Editing a minibinder against thrombopoietin

The surface covered by this binder was mostly helical, combining a leucine-rich stretch near the target's N terminus with neighbouring patches of nonpolar, polar and charged side chains. The target was thrombopoietin from the fish group Percomorphaceae, and the binder was a three-helix protein of 70 residues. All structures and outcomes described here were predicted by a model, and none was measured in an experiment.

Target sequence: MALSRLLLLCMVASEVWDAETKPIDFVCNRAARRAMNVVAELESALSECSGLMTLSSPIQLPCPELHIASWESKSHQEQRGDIVASLKLLIEGVKVLKVLNLPTCGSSLLQRLEHNISNYMLIVTHLQLSGPVVSPSLSCVPRFTNSASTFLLKYNQLLIGKLERFMINLEDRCTAQ

Starting binder: SPLEDAKDMIRFAQFLVKKAMKAYSDDEEKNKLFKEIKEFLKDLLENGSEEEALEFKDQFPQVIIIRILQ

Structure prediction before any mutation:
């Protein structure tokens, strides 16, 4: 088995890859986008950790609900600002979940969740978009939840809604052929 | 399925390596490194266990997405 050697080689090669690998390559690969959404896997695995489903401290939710007419009237920079603000709240929420998970049942799963959210953040923030930069801002007054399952539901809603629509709208930049 | 997603992530990595090898075709040292990665990805896709493929899916986005950064 050579997986750890492969990962080491990829880490050594990473300085070379950044010159030719761009965030748009992820946008243009629908199979990679589907594969990166691990919410269903994590929700299933975390449901086996009985202490996580009702939280002793509330966590703040993003505003993932997609209203097509309103969303499509926004510039790509405005759409990015909304998504980034939502991802920031989700990252802070996972940090709360990690603190509340003192029994270690789900600690590796929560680490994987945090990495997953952070990876989307890195892709979105590094996409080159035309037009004036828009500061991240939420489209709603954020609400709180004591339910880890509600947190994961809102995360998935963001991924399959606003984020997926945003990436689909950028596909005209892909080299079709 | 998680296994099919893992294979799709391996195929995405193969695409990225091909792109890098083309861009650095004149750089012998970089191409040697990418050839090693290419052969490991081929072996992982063709002969890798389900556990190995799933571990790749879990860890590859960290390696590559961090490096998509400029």
């Amino acid at each position: 088995m050579a997986l750890s050697r492969l990962l080491l080689l990829c880490m050594v090669a990473s300085e070379v890859w950044d010159a030719e690998t761009k965030p748009i390559d992820f946008v243009c690969n629908r199979a990679a986008r589907r594969a990166m959404n691990v919410v269903a896997e994590l929700e299933s695995a975390l449901s086996e950790c009985s202490g996580l489903m009702t939280l002793s401290s509330p966590i703040q939710l993003p505003c993932p609900e997609l209203h097509i007419a309103s969303w499509e009237s926004k510039s790509h920079q405005e759409q990015r600002g909304d998504i980034v603000a939502s991802l920031k709240l989700l990252i802070e929420g996972v940090k709360v979940l990690k603190v509340l998970n003192l029994p270690t049942c789900g600690s590796s799963l929560l680490q994987r969740l945090e990495h997953n959210i952070s990876n989307y953040m890195l892709i979105v923030t590094h996409l080159q978009l035309s037009g004036p930069v828009v500061s991240p801002s939420l489209s709603c007054v954020p609400r709180f939840t004591n339910s880890a399952s509600t947190f994961l539901l809102k995360y998935n809603q963001l991924l399959i809604g606003k984020l997926e629509r945003f990436m689909i709208n950028l596909e005209d930049r892909c080299t079709a052929q | 399925s998680p296994l099919e997603d893992a294979k799709d992530m391996i195929r995405f990595a193969q695409f990225l390596v091909k792109k890098a090898m083309k861009a650095y075709s004149d750089d012998e040292e970089k191409n040697k490194l990418f050839k090693e990665i290419k052969e490991f990805l081929k072996d992982l896709l063709e002969n890798g266990s389900e556990e190995e493929a799933l571990e790749f899916k879990d860890q590859f986005p960290q390696v590559i997405i961090i490096r998509i950064l400029q």

Each variant was made from the best design so far, called the incumbent, and compared with it. The starting binder was the first incumbent.

The first variant carried P61L, in the binder's third helix, and predicted affinity decreased sharply. The proline had only grazed target M36 and N119, yet with leucine the model could not place the binder reliably. Such slight contacts did not explain the loss, although replacing a proline can alter the local backbone.

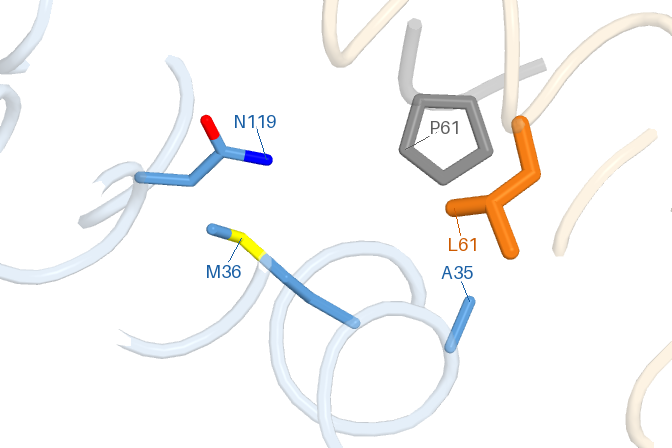
P61L beside target A35, M36 and N119, with the old side chain in gray, the new one in orange and target residues in blue. The close-ups each come from a single predicted structure, whose polar contacts are dashed; the text goes by what most predictions agree on, which may be fewer bonds.

F12V+K57F+R67Y was much less likely to bind, by the model, and gave no dependable complex. Binder F12 had rested against target D25, F26, N29 and A32, binder K57 had formed a salt bridge with target E41, and binder R67 had touched target S14. Losing the ring or the charge pair could have mattered, but the effects were not separated.

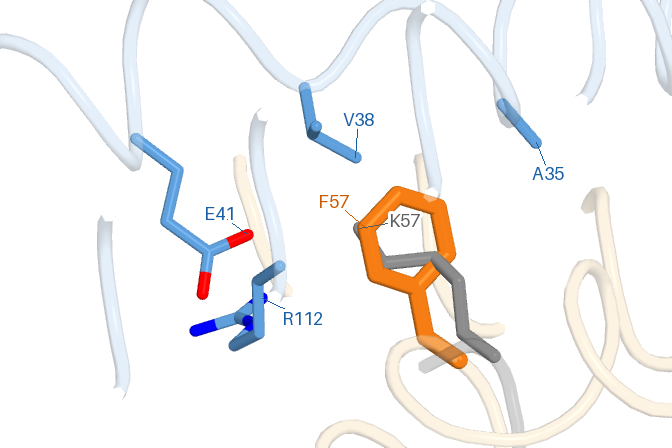
K57F near target A35, V38, E41 and R112.

F34Y+E55L+I65R+Q70M was expected to hurt. Binder I65 had packed against target N119, L122 and I123, whereas arginine found no lasting partner, suggesting that a charge suited this largely nonpolar patch poorly. Binder Y34 also kept target V16 but lost W17. Binder L55 gained target L3 and L6, while M70 made only a glancing contact.

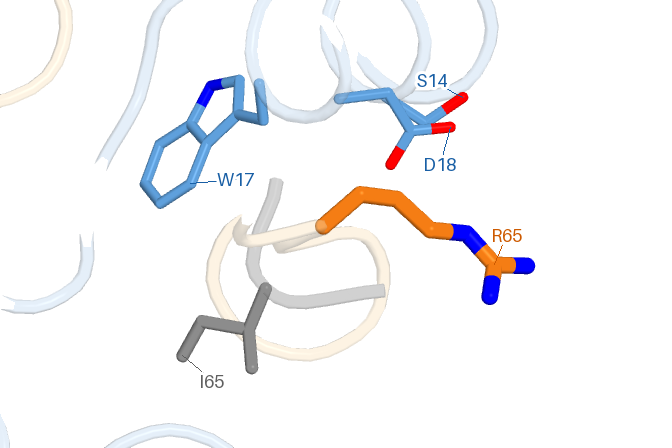
I65R with target S14, W17 and D18, the old binder superimposed on the new pose.

With F40Y, in the second helix, predicted affinity decreased. Phenylalanine had lain against target R5, L6 and L9, but tyrosine retained only R5, and contacts shifted elsewhere. The added hydroxyl was probably unwelcome beside two leucines, whose side chains offer no hydrogen bond.

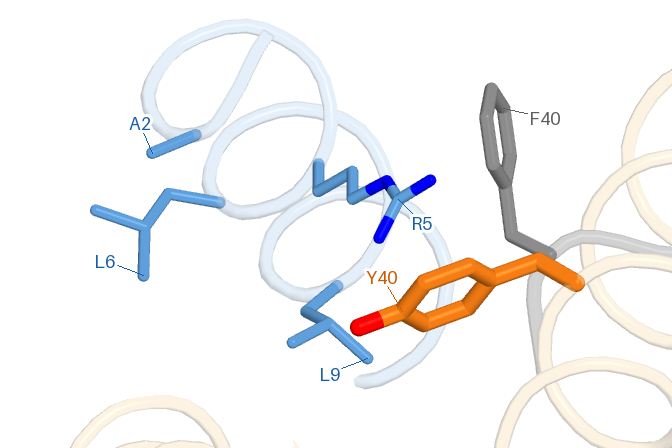
F40Y beside target A2, R5, L6 and L9.

D5E+F34Y+I37V+D58N left predicted affinity about the same, and the incumbent stayed. Binder positions 5 and 58 lost salt bridges to target R34 and R112, respectively, although the new asparagine hydrogen-bonded to R112. The tyrosine bonded to the backbone of target V16, and binder position 37 exchanged target L9 for V12. A new salt bridge from binder R67 to target D18 may have helped balance the losses.

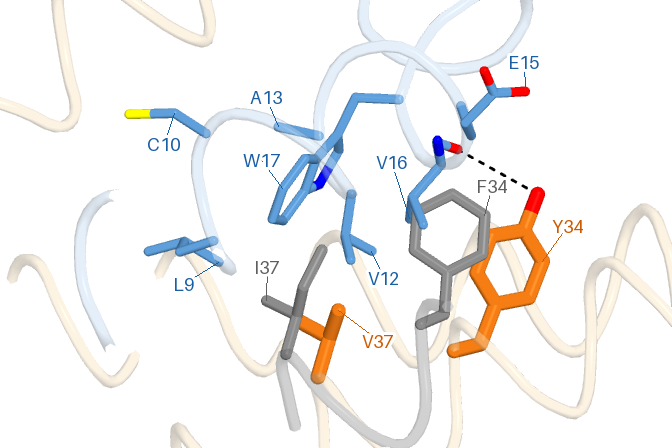
I37V and F34Y near target L9, V12, V16 and W17.

P2N+F15Y+E36F+K57T was less likely to bind, by the model. Threonine removed the charge that had paired with target E41, and tyrosine altered a ring that had touched target D25. The other two positions had made little or no contact. Without a reliable structure for the variant, the cause remained open.

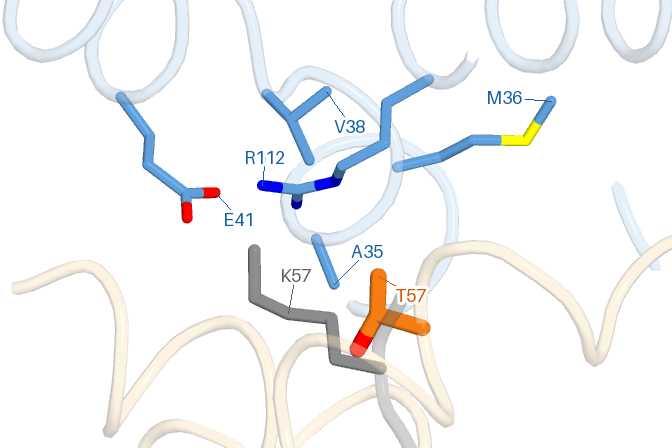
K57T with target A35, M36, V38, E41 and R112.

K19Y+L41W+E52G+P61S was expected to hurt greatly, and the binder's placement became uncertain. Of the four original residues, only K19 had made substantial contact, including a salt bridge to target D25. Its loss was one possible cause, but glycine might also have loosened the third helix, or tryptophan crowded the fold.

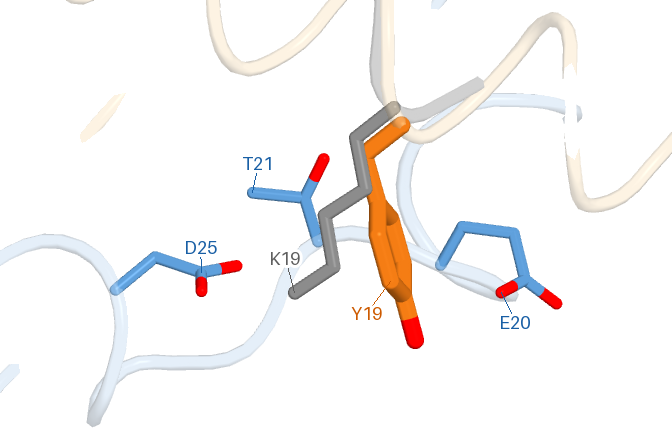
K19Y near target E20, T21 and D25, the variant superimposed on the earlier design's pose.

For F12A, in the first helix, predicted affinity decreased steeply. No convincing complex emerged once the ring spanning target D25, F26, N29 and A32 was cut back to a methyl group. This single edit suggested that binder F12 was an anchor, consistent with the earlier loss in the variant containing F12V.

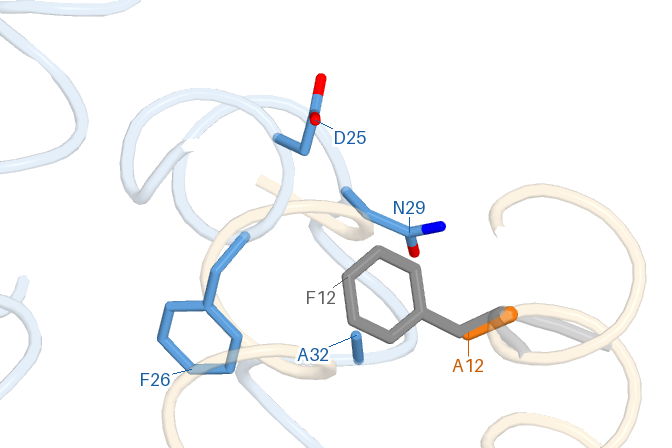
F12A with target D25, F26, N29 and A32, the variant overlaid on the earlier design's pose.

L69F, at the end of the third helix, was expected to help greatly and became the incumbent. Its own contacts did not explain the gain: leucine had packed against target L122 and H126, while phenylalanine merely brushed H126. Elsewhere, binder A20, F34 and E36 gained target W17, A13 and L9, respectively, and binder F60 lost target W17. The larger side chain may have changed how the whole binder was seated.

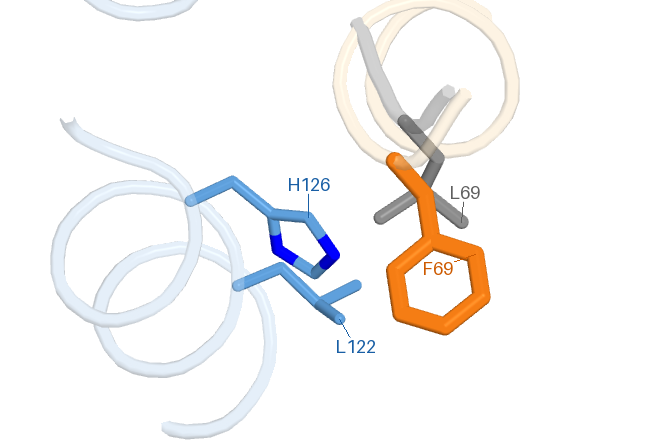
L69F beside target L122 and H126.

Adding P2L+Q59F+Q62A+I66P increased predicted affinity, and all four edits were carried forward. Binder Q59 had touched only target L7, whereas phenylalanine also reached C10 and M11, a nonpolar group well suited to a ring. Binder L2 gained target E41, the alanine gave up a hydrogen bond to target H115, and the proline skimmed target N119 and L122. Broader nonpolar packing was a plausible explanation, though no edit was tested alone.

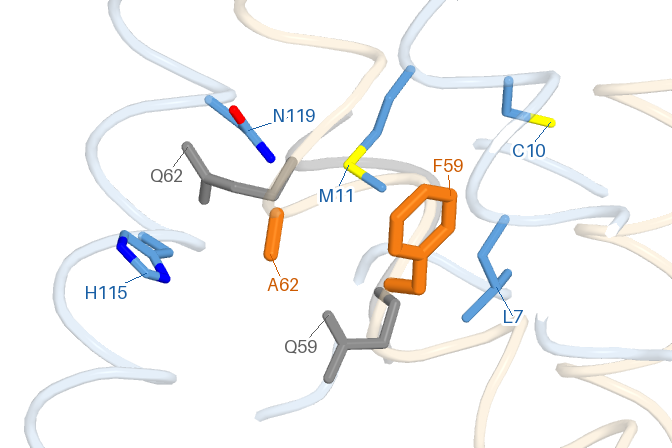
Q59F and Q62A with target L7, C10, M11, H115 and N119.

E55D made no appreciable difference to predicted affinity and was not kept. The shorter acid, in the third helix, still touched target L3. A salt bridge to target R34 and a hydrogen bond to target S14 disappeared elsewhere, apparently at little cost.

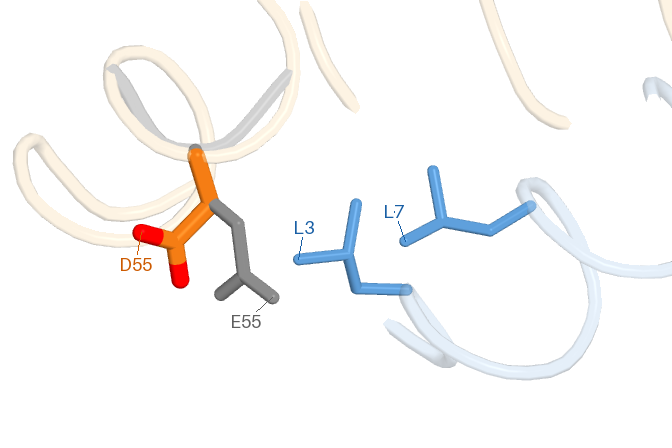
E55D near target L3 and L7.

D8E+A20F+F34W+E52R was far less likely to bind, by the model. Binder position 8 lost its salt bridge to target R34, and the charge reversal at position 52 came with the loss of contacts to target M1 and L3. The new tryptophan kept target A13 but lost W17, and the phenylalanine scarcely reached target V16. Together, the two bulky rings may have fitted this region poorly.

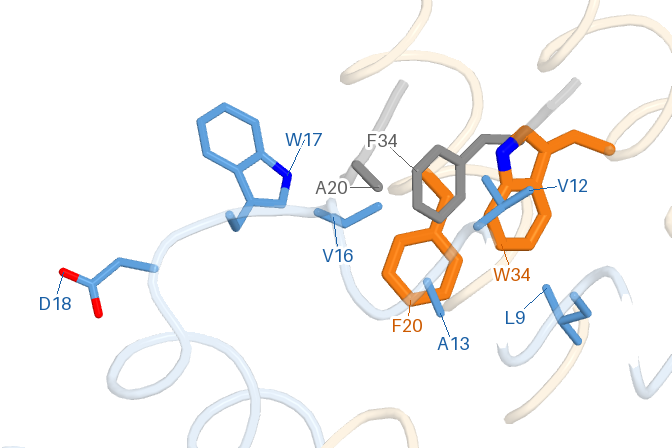
F34W and A20F beside target A13, V16, W17 and D18.

With E55L, predicted affinity was essentially unchanged, so the incumbent remained. Leucine touched target L3 just as glutamate and aspartate had, suggesting that this contact depended little on charge.

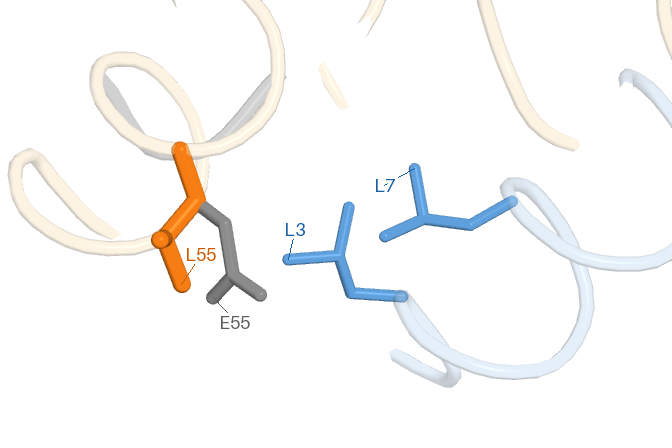
E55L near target L3 and L7.

D5R+F34M+V63S was expected to hurt severely, and the model settled on no trustworthy arrangement. In the incumbent, binder D5 had contacted target A35, binder F34 had met target A13 and W17, and binder V63 had met target M11. The variant reversed a charge, removed a ring and made a nonpolar contact polar, any of which could have contributed.

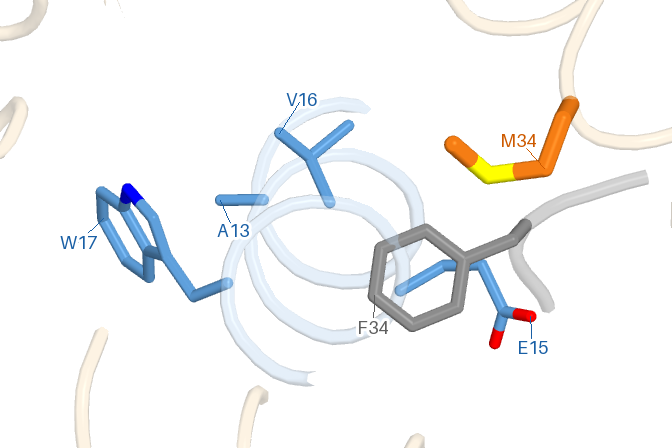
F34M with target A13, E15, V16 and W17.

F56I, in the third helix, decreased predicted affinity. Isoleucine kept the contact with target L6 and added L3, but binder D43 and L44 lost target M1, and L44 also lost target L3. The ring may have supported packing around the target's N terminus in a way the smaller, branched side chain could not.

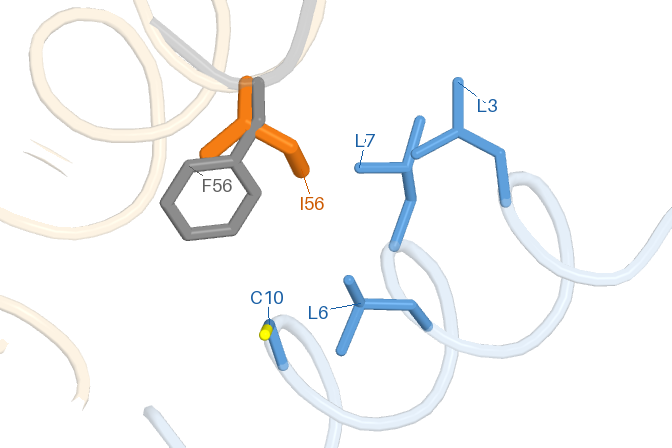
F56I beside target L3, L6, L7 and C10.

A20Q+P61L+I65F was more likely to bind, by the model, and became the incumbent. Where alanine had hardly reached target W17 and D18, glutamine packed against both and hydrogen-bonded to target T21 and the D18 backbone. Binder F65 replaced weak isoleucine contacts with packing against target F26, M36, N119 and I123. Binder L61, like the proline, touched target M36 and made a backbone hydrogen bond to target N119. P61L had been strongly unfavorable alone in the starting binder, so its cost here was presumably either removed by the new surroundings or outweighed.

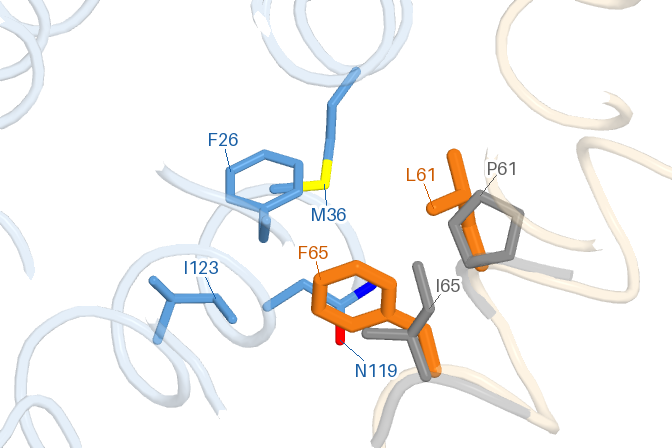
I65F and P61L with target F26, M36, N119 and I123.

That variant was the best overall, carrying P2L+A20Q+Q59F+P61L+Q62A+I65F+I66P+L69F. Its interface was modelled with confidence, and its predicted affinity was far above that of the starting binder.

Final binder: SLLEDAKDMIRFAQFLVKKQMKAYSDDEEKNKLFKEIKEFLKDLLENGSEEEALEFKDFFLAVIFPRIFQ

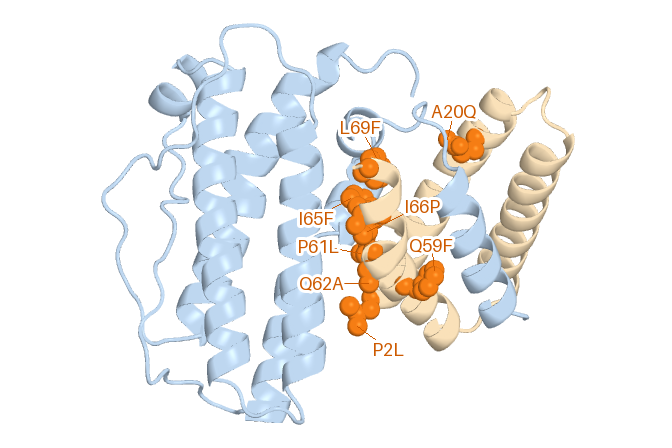
The whole final complex, with the target in pale blue, the binder in pale orange and side chains that differ from the start as orange spheres.

The predictions favored a binder that set phenylalanines against several target patches. Binder F12 covered the surface around target F26, F40 and F56 met the N-terminal leucines, and shrinking F12 or F56 or adding a hydroxyl to F40 was expected to hurt. Binder F69 gave the only gain traced to a single edit, and finally lay against target T21, K22, P23, L122 and I123. Binder F34, F59 and F65 added further nonpolar packing, though their support came from combined edits. The favored design also kept polar partners: binder Q20 for target D18 and T21, binder K19 for target D25, and binder D58 for target R112.

Binder position 55 accepted either an acid or leucine. Combinations that put arginine at binder position 65, replaced K19 or K57, or put tryptophan or methionine at position 34 were disfavored, without those edits being individually to blame for certain. Leucine at position 61 was favored only in company with other edits.